Antibody Fv design against a profilin-2-like protein from Sparidae

Target sequence: MSWDQWTTNMLENKEVAEAAICGKEGGIWSASDMFKGITPDEIKALYAGTEGPGNGSIVNLAGIKAMVLKTEESNGNKVITLVTMKNTVMSESSPLVIGFFKTGLVIGLGKPGFRSVGVTVESTTSQLKNRGL

Starting Fv: VH: DVQLQESGPSLVKPSQTLSLTCSVTGDSITGKLWSWIRKFPGNRLEYMGFVYDEKIYSYNPSLKSRISITRDTSKNQYYLDLNSVTTEDTATYYCANGDGEYWGQGTLVTVSA VL: DIVLTQSPATLSVTPGNSVSLSCRASQSVYYYLHWYQQKSHESPRLLIKYAKFLESGIPSRFSGSGSGTDFTLSINSVETEDFGMYFCQQDYLVPYTFGGGTKLEIK

Co-folded model of the target and the binder:
């Protein structure tokens, strides 16, 4: 299965607005339109320090600013749950969820008003882990 | 500052349609979530639904097909229509933004013959 | 629908004392639990977003904790302006729902 197929599968969930899968070195392996602007420095910032971004901190991804609500573990994978901040790129608060697997990360942005993107990110991250990634 | 204000009738007869307007000032309604909430006698709050656009919206299933939430971006207003009302729909109706930061003052609507 | 159960229904307190209000969800709402205050003849006022993040302009004596199904709103050193109704609200799963409320009243 190609990386594009993984992101296409995430987008089958009607509540998911954008999806990406990136390597931990900062490469974009697949991304929907808004996430094509993610930079290697933005990805590397997610791995900064021993614990990554703390609760209440700001994460930047392709012009999207988001505040960290919680970092936790789901099925052995680190998951960061964020909410987007309103700016010229995002006019409404939406859920942003990042799941970490061994070699990279899964990013999902939810449509306004809907929250199942977290389930999609957690499921995709778990499936990648089960394939040894 | 963002301000919301409800307007519409205070009295509606059973079986009629309750129609309310929320006028928004201080911000554009485009690209944002807008909601209707009501408070029944006895302090019970019910989230009626929200609209973002023609594709992204949600209505409380308890209202079935009786509810419609629409908007007019040229007037910077959004609307509640509740069909076939009964006395059980007597409540104070609020408009609010999606994050709940800004609320209208509320309007009491009584459904009575 | 996700049911939010608030307890106690009424809480009597002398100003200056501290209180905690409970909200329990019938299934996990993760961090998508918010707290509102409503005084008589006023609109609801947002106090706390996402279980624990205090809204701008809300006094620091208010705090929130919890995740998943169990949530707490705490008020340290209750002031006379704090009396009124308190509601929790979830926006994890449509339809969004409110708890039944806790009335905070003077003892």
């Amino acid at each position: 299965m190609s990386w594009d197929q993984w992101t296409t599968n995430m987008l089958e969930n009607k509540e998911v607005a954008e999806a990406a899968i990136c390597g931990k070195e900062g490469g974009i392996w697949s991304a929907s339109d808004m996430f094509k602007g993610i930079t290697p420095d933005e990805i590397k910032a997610l791995y900064a320090g021993t614990e990554g971004p703390g609760n209440g901190s700001i994460v930047n991804l392709a012009g999207i600013k988001a505040m960290v609500l919680k970092t936790e573990e789901s099925n052995g994978n680190k998951v960061i749950t964020l909410v987007t901040m309103k700016n010229t790129v995002m006019s409404e608060s939406s859920p942003l969820v990042i799941g970490f697997f061994k070699t990279g990360l899964v990013i999902g942005l939810g449509k306004p008003g809907f929250r199942s993107v977290g389930v999609t990110v957690e499921s995709t991250t778990s499936q990648l882990k089960n394939r040894g990634l | 500052d963002v301000q919301l204000q409800e307007s519409g009738p205070s009295l509606v007869k059973p079986s009629q349609t309750l129609s309310l307007t929320c006028s928004v000032t201080g911000d554009s309604i485009t690209g944002k979530l807008w909601s209707w909430i009501r408070k029944f006698p006895g302090n019970r709050l019910e989230y009626m639904g929200f609209v973002y656009d023609e594709k992204i919206y949600s209505y409380n299933p308890s209202l079935k097909s009786r509810i419609s939430i629409t908007r007019d971006t040229s007037k910077n207003q959004y609307y509640l229509d509740l069909n076939s009302v009964t006395t059980e729909d007597t409540a104070t109706y609020y408009c609010a933004n999606g994050d709940g930061e800004y609320w209208g003052q509320g309007t009491l609507v009584t459904v009575s013959a | 629908d996700i049911v939010l159960t608030q307890s106690p229904a009424t809480l009597s307190v002398t100003p200056g004392n501290s209180v905690s209000l409970s909200c329990r969800a019938s299934q996990s709402v993760y961090y998508y639990l918010h707290w509102y205050q409503q005084k008589s003849h006023e609109s609801p006022r947002l106090l706390i977003k996402y279980a624990k993040f205090l809204e701008s302009g809300i006094p620091s004596r208010f705090s929130g904790s919890g995740s998943g199904t169990d949530f707490t709103l705490s008020i340290n050193s209750v002031e006379t302006e704090d009396f009124g109704m308190y509601f929790c609200q979830q926006d994890y799963l449509v339809p969004y729902t409110f708890g039944g409320g806790t009335k905070l009243e003077i003892k």

The site comprised a strand surface (Met67, Leu69, Lys70, Glu72, Val83), loop residues Lys86, Ser91 to Ser93 and Lys111 to Phe114, and helical Arg115. The light chain faced the strands and Arg115, while the heavy chain covered most of the loops. Binder residues carry H: or L: and are numbered sequentially along each chain; unprefixed residues are the target's.

All structures and binding changes described here were computed, not measured. Each candidate was built from and compared with the parent, the best design up to that point.

1. L:F53L with L:Y96H decreased predicted affinity. In CDR-L2, L:Phe53 had covered Met67 and Leu69, but leucine reached only Met67. In CDR-L3, histidine gave up the tyrosine's hydrogen bond to the Gly113 backbone, and H:Asp99 lost its bond to Ser93. Both smaller side chains probably fell short.

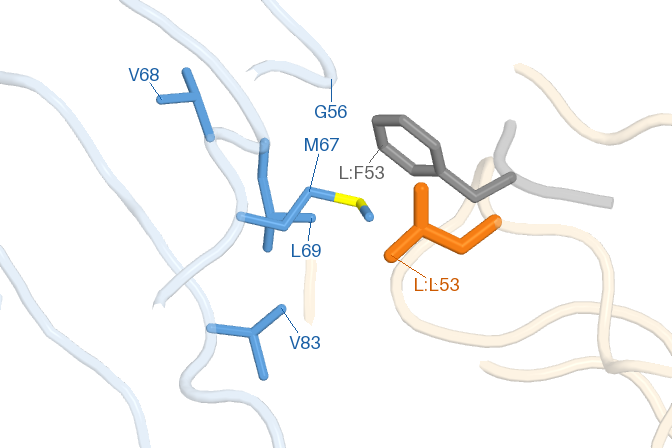
L:F53L near Met67 and Leu69, with the old side chain gray, the new one orange and target residues blue. These views use one predicted model apiece and draw its polar contacts as dashes; the discussion ignores those that don't recur across predictions.

2. H:I56D and H:E101Q were computed to be strongly unfavorable. The new CDR-H2 aspartate formed a salt bridge with Lys111, where isoleucine had packed, but neutral H:Gln101 in CDR-H3 lost the bridge to Lys86. Hydrogen bonds to Glu92 and Ser93 and packing on Phe114 also disappeared, so the new charge pair came with wider losses.

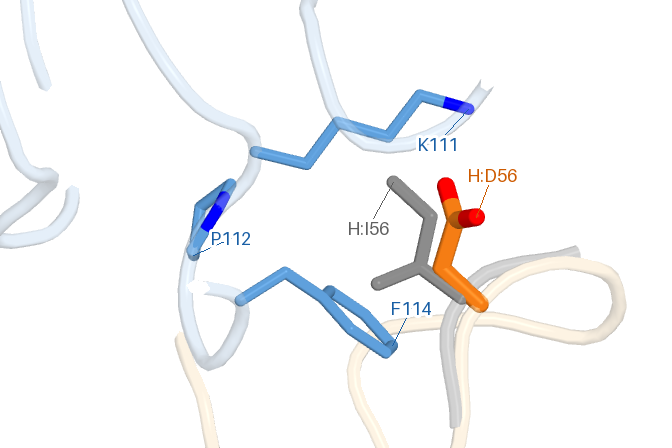
H:I56D beside Lys111, Pro112 and Phe114.

3. With H:F50I, L:K52R and L:D91E, predicted affinity fell sharply. No reliable binding geometry emerged. In the parent, H:Phe50 lay against Gly113 and Phe114, L:Asp91 paired with Arg115, and L:Lys52 was peripheral. Removing the ring or lengthening the acid could have spoiled the fit.

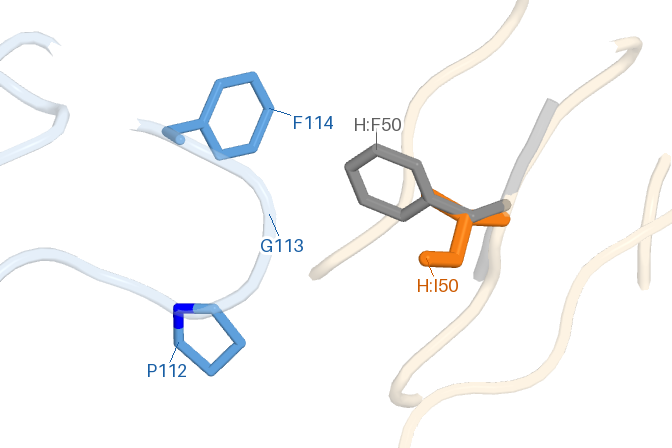
H:F50I overlaid on the parent's pose, with Pro112, Gly113 and Phe114.

4. Combining H:I56V, L:F53M and L:Y96H caused a large decrease in predicted affinity, and the Fv could not be placed with confidence. The replaced residues had contacted Lys111, the Met67/Leu69 patch and Gly113, respectively. As in candidate 1, L:Phe53 and L:Tyr96 changed together, so their contributions remained entangled.

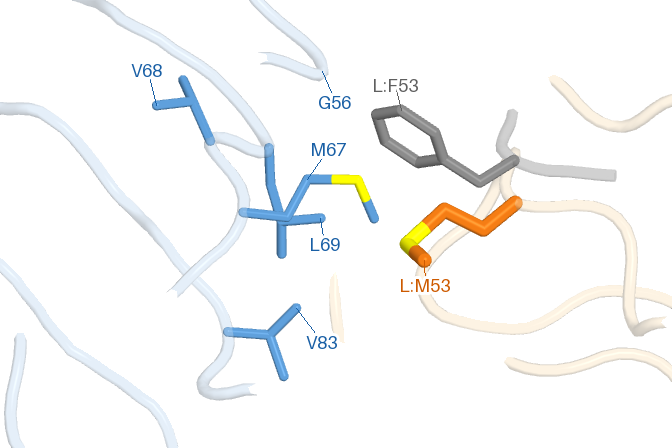
L:F53M with Met67, Leu69 and Val83.

5. The pair H:Y57W and L:Y50N was highly unfavorable in the calculation. Tryptophan only grazed Phe114, as tyrosine had. Small, polar L:Asn50 abandoned the packing against Leu69 and Val83, the binder shifted, and the Ser93 hydrogen bond broke. Uncovering that hydrophobic patch seemed the likelier cause.

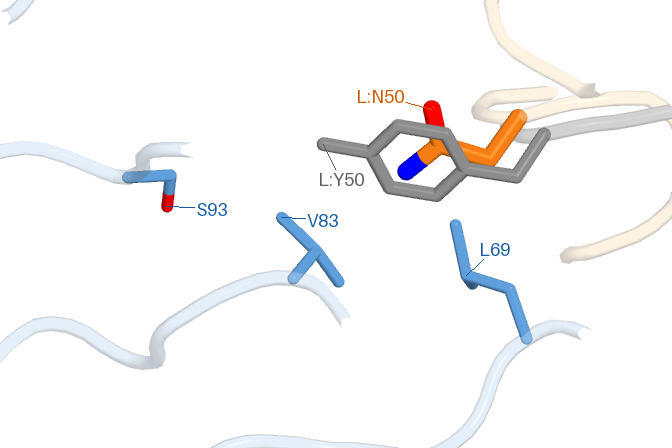
L:Y50N near Leu69, Val83 and Ser93.

6. H:D53S with L:V94T increased predicted affinity, and this candidate became the parent. Neither residue at H:53 in CDR-H2 held a steady target contact. In CDR-L3, threonine, similar to valine in shape, still rested against Phe114. The contacts did not explain the gain.

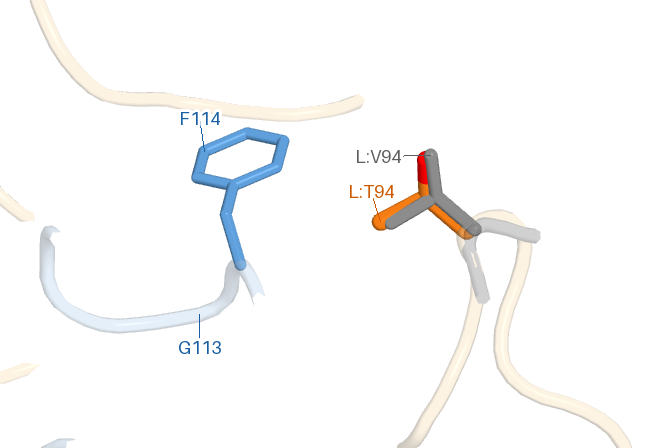
L:V94T next to Gly113 and Phe114.

7. After H:Y52D and H:Y57F, predicted affinity dropped steeply. H:Tyr52 had packed against Pro112, whereas aspartate found no lasting partner; position H:57 still only brushed Phe114. The binder moved, shedding contacts with Lys111, Ser93 and Gly56. A short acid was probably a poor cover for the proline ring.

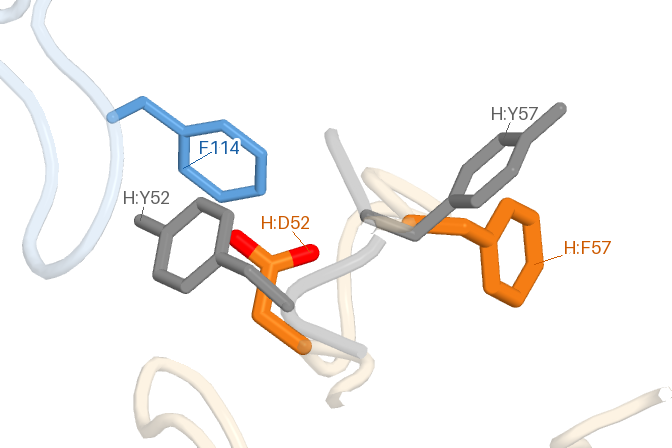
H:Y52D and H:Y57F near Phe114, with the old binder overlaid on the new pose.

8. H:L33Q, H:Y57D and H:E101D together were computed to be very unfavorable, leaving no dependable model of the complex. H:Leu33 in CDR-H1 had packed against Glu92 and Pro112 and made a backbone hydrogen bond to Glu92. Polar glutamine may have suited that spot badly, though the other mutations altered residues near Phe114 and Lys86.

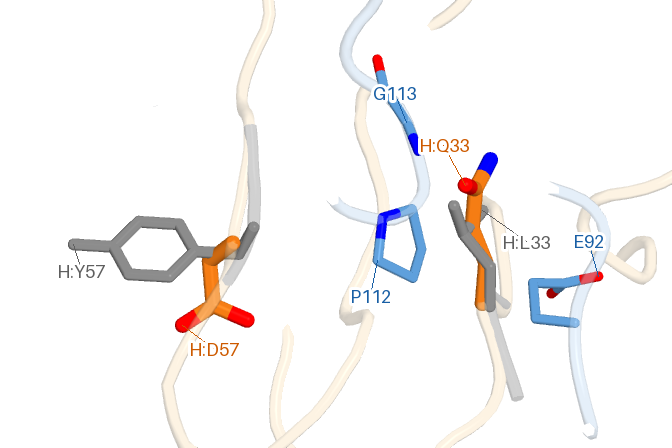
H:L33Q and H:Y57D overlaid on the parent's pose, with Glu92, Pro112 and Gly113.

9. With H:I56N, L:K52S and L:E55D, predicted affinity rose, and all were carried forward. Asparagine exchanged packing on Lys111 for a hydrogen bond to the Pro112 backbone, a natural use of an amide. The CDR-L2 replacements made no steady contacts, while L:Tyr31 gained packing against Glu72. The new bond plausibly helped but was not tested alone.

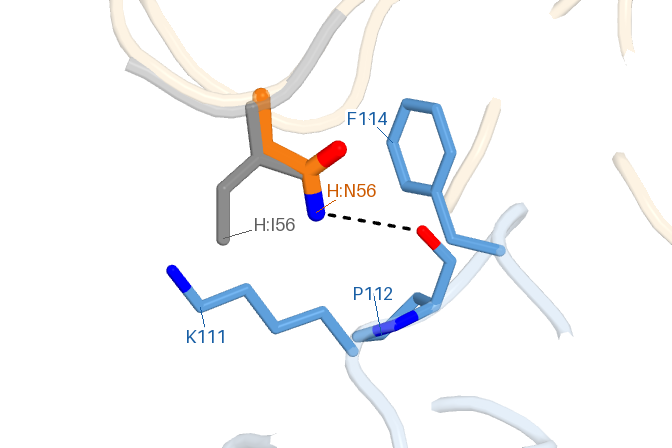
H:I56N beside Lys111, Pro112 and Phe114.

10. The mutations H:L33Y, H:G98N and L:Y92G greatly decreased predicted affinity. No trustworthy pose was found. Tyrosine may have crowded the space leucine occupied by Glu92 and Pro112, and glycine removed a ring that had lain against Arg115. H:Gly98 had made no steady contact.

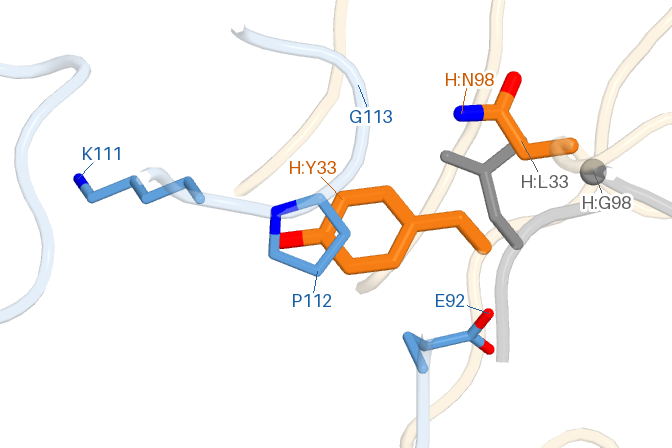
H:L33Y and H:G98N with Glu92, Lys111, Pro112 and Gly113.

11. H:G31N, H:F50W and L:D91E proved strongly unfavorable in the prediction, and the binding mode became uncertain. Each enlarged a contacting residue: the CDR-H1 glycine bonded to Ser91, the phenylalanine against Gly113 and Phe114, and the aspartate holding Arg115. These positions may have had little spare room.

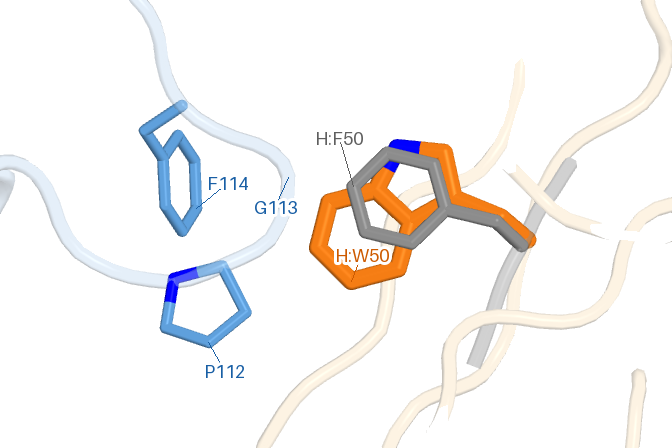
H:F50W facing Pro112, Gly113 and Phe114.

12. For H:L33N with L:Y50M, predicted affinity decreased greatly, without a credible placement. Asparagine offered less nonpolar surface for Glu92 and Pro112. Methionine stayed hydrophobic but lacked the flat ring that had covered Leu69 and Val83. Either change could have been responsible.

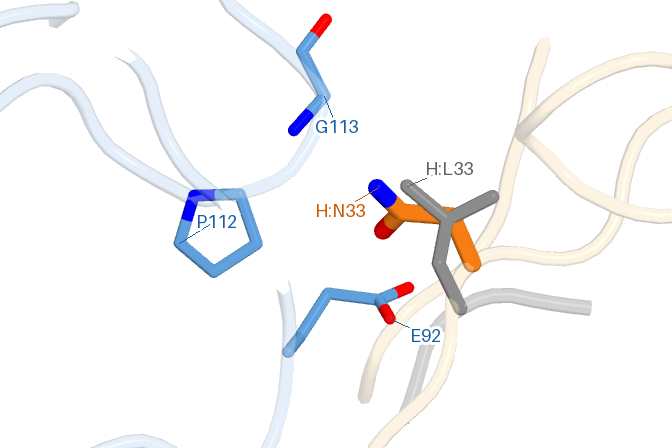
H:L33N near Glu92, Pro112 and Gly113.

13. H:Y57V, H:D99Q and L:D91Q produced a large drop in predicted affinity. The glutamines kept the hydrogen bonds to Ser93 and Arg115 but lost the salt bridges to Lys86 and Arg115. Valine made no steady contact, and the H:Asn56 and L:Thr94 contacts vanished. The acids' charge appeared to matter, even though H:Asp99 sat near like-charged Glu92.

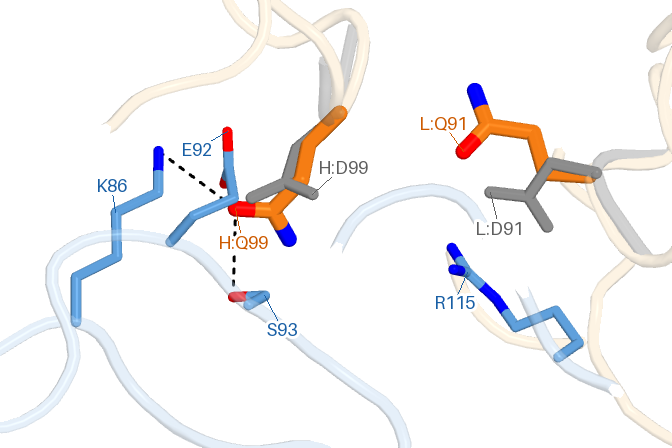
H:D99Q and L:D91Q with Lys86, Glu92, Ser93 and Arg115.

14. H:G31D plus L:Y92L was computed to be unfavorable. The backbone bond to Ser91 survived, leucine still lay against Arg115, and H:Ser58 gained contact with Phe114. The contacts left the decrease unexplained, although an aromatic ring generally complements arginine better than leucine does.

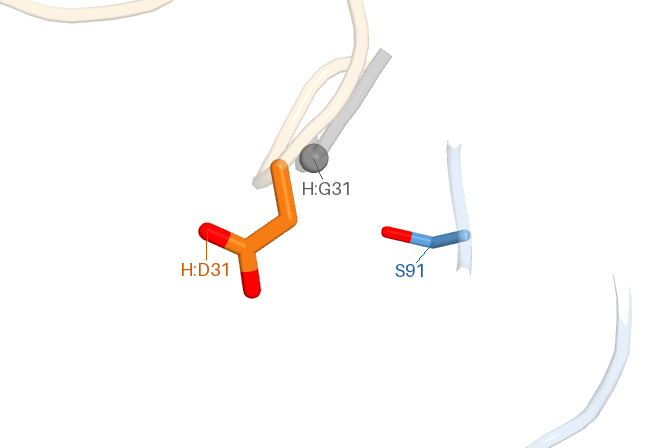
H:G31D beside Ser91.

15. H:Y52R and H:E101D raised predicted affinity, making this the new parent. Arginine, with its long aliphatic stem, preserved the packing on Pro112, while H:Lys55 gained a backbone hydrogen bond to Lys111 and H:Asn56 packed against that lysine. Shorter H:Asp101 no longer reached Lys86. Closer CDR-H2 contact may have outweighed the lost salt bridge.

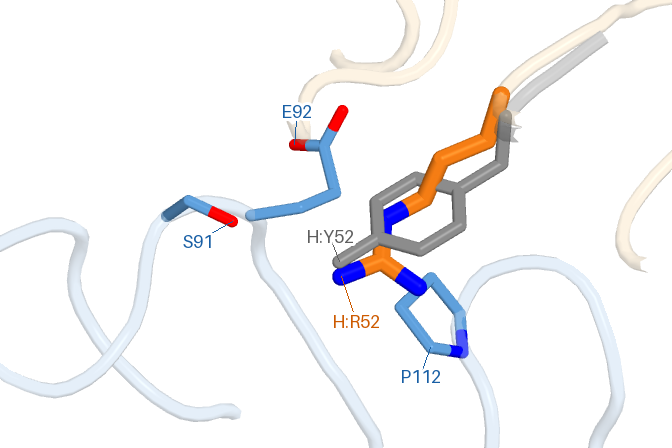
H:Y52R with Ser91, Glu92 and Pro112.

16. With H:G31R, H:S58N and H:N97I, predicted affinity declined severely, and no convincing complex formed in the model. H:Ser58 and H:Asn97 had only skimmed Phe114 and Lys86. Arginine may have been too bulky where glycine approached Ser91, but its effect was not isolated.

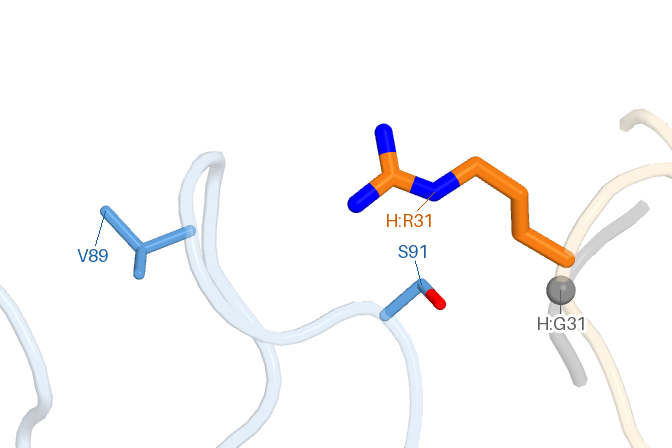
H:G31R near Val89 and Ser91.

Candidate 15 was the best overall, with a confidently modelled interface and predicted affinity far above the start. It carried H:Y52R, H:D53S, H:I56N, H:E101D, L:K52S, L:E55D and L:V94T.

Final Fv: VH: DVQLQESGPSLVKPSQTLSLTCSVTGDSITGKLWSWIRKFPGNRLEYMGFVRSEKNYSYNPSLKSRISITRDTSKNQYYLDLNSVTTEDTATYYCANGDGDYWGQGTLVTVSA VL: DIVLTQSPATLSVTPGNSVSLSCRASQSVYYYLHWYQQKSHESPRLLIKYASFLDSGIPSRFSGSGSGTDFTLSINSVETEDFGMYFCQQDYLTPYTFGGGTKLEIK

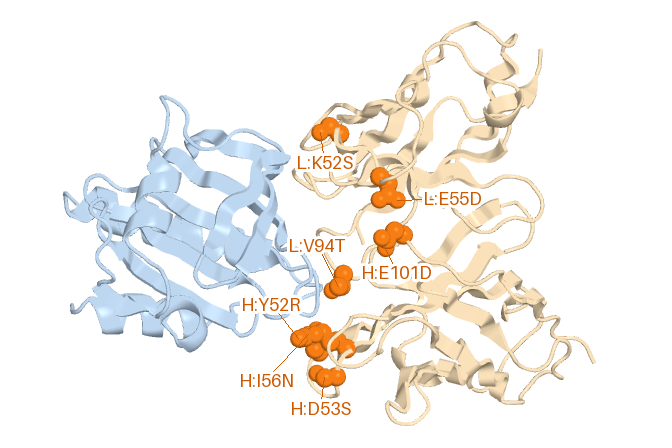
The final complex, with the target pale blue, the binder pale orange and side chains differing from the start as orange spheres.

Because mutations always came in groups, preferences at single positions were inferred. The predictions favored aromatics at L:50 and L:53 over the hydrophobic strand surface, and at H:50 and L:96 against the Gly113/Phe114 loop. Arg115 was best met by L:Asp91 with L:Tyr32 and L:Tyr92, Lys86 and Ser93 by H:Asp99, and Lys70 and Glu72 by L:Tyr31. Around Ser91, Glu92 and Pro112, the predictions favored glycine at H:31, leucine at H:33, a long side chain at H:52 and an amide at H:56 to bond with the target backbone.

The changes to avoid, by these predictions, were shrinking the contacting aromatics without preserving their reach, enlarging H:Gly31 or H:Phe50, replacing H:Leu33, lengthening L:Asp91, and neutralizing L:Asp91 or H:Asp99. The salt bridge from H:101 appeared dispensable. Predicted gains came from candidates that adjusted CDR-H2 and the periphery while leaving the central contacts intact.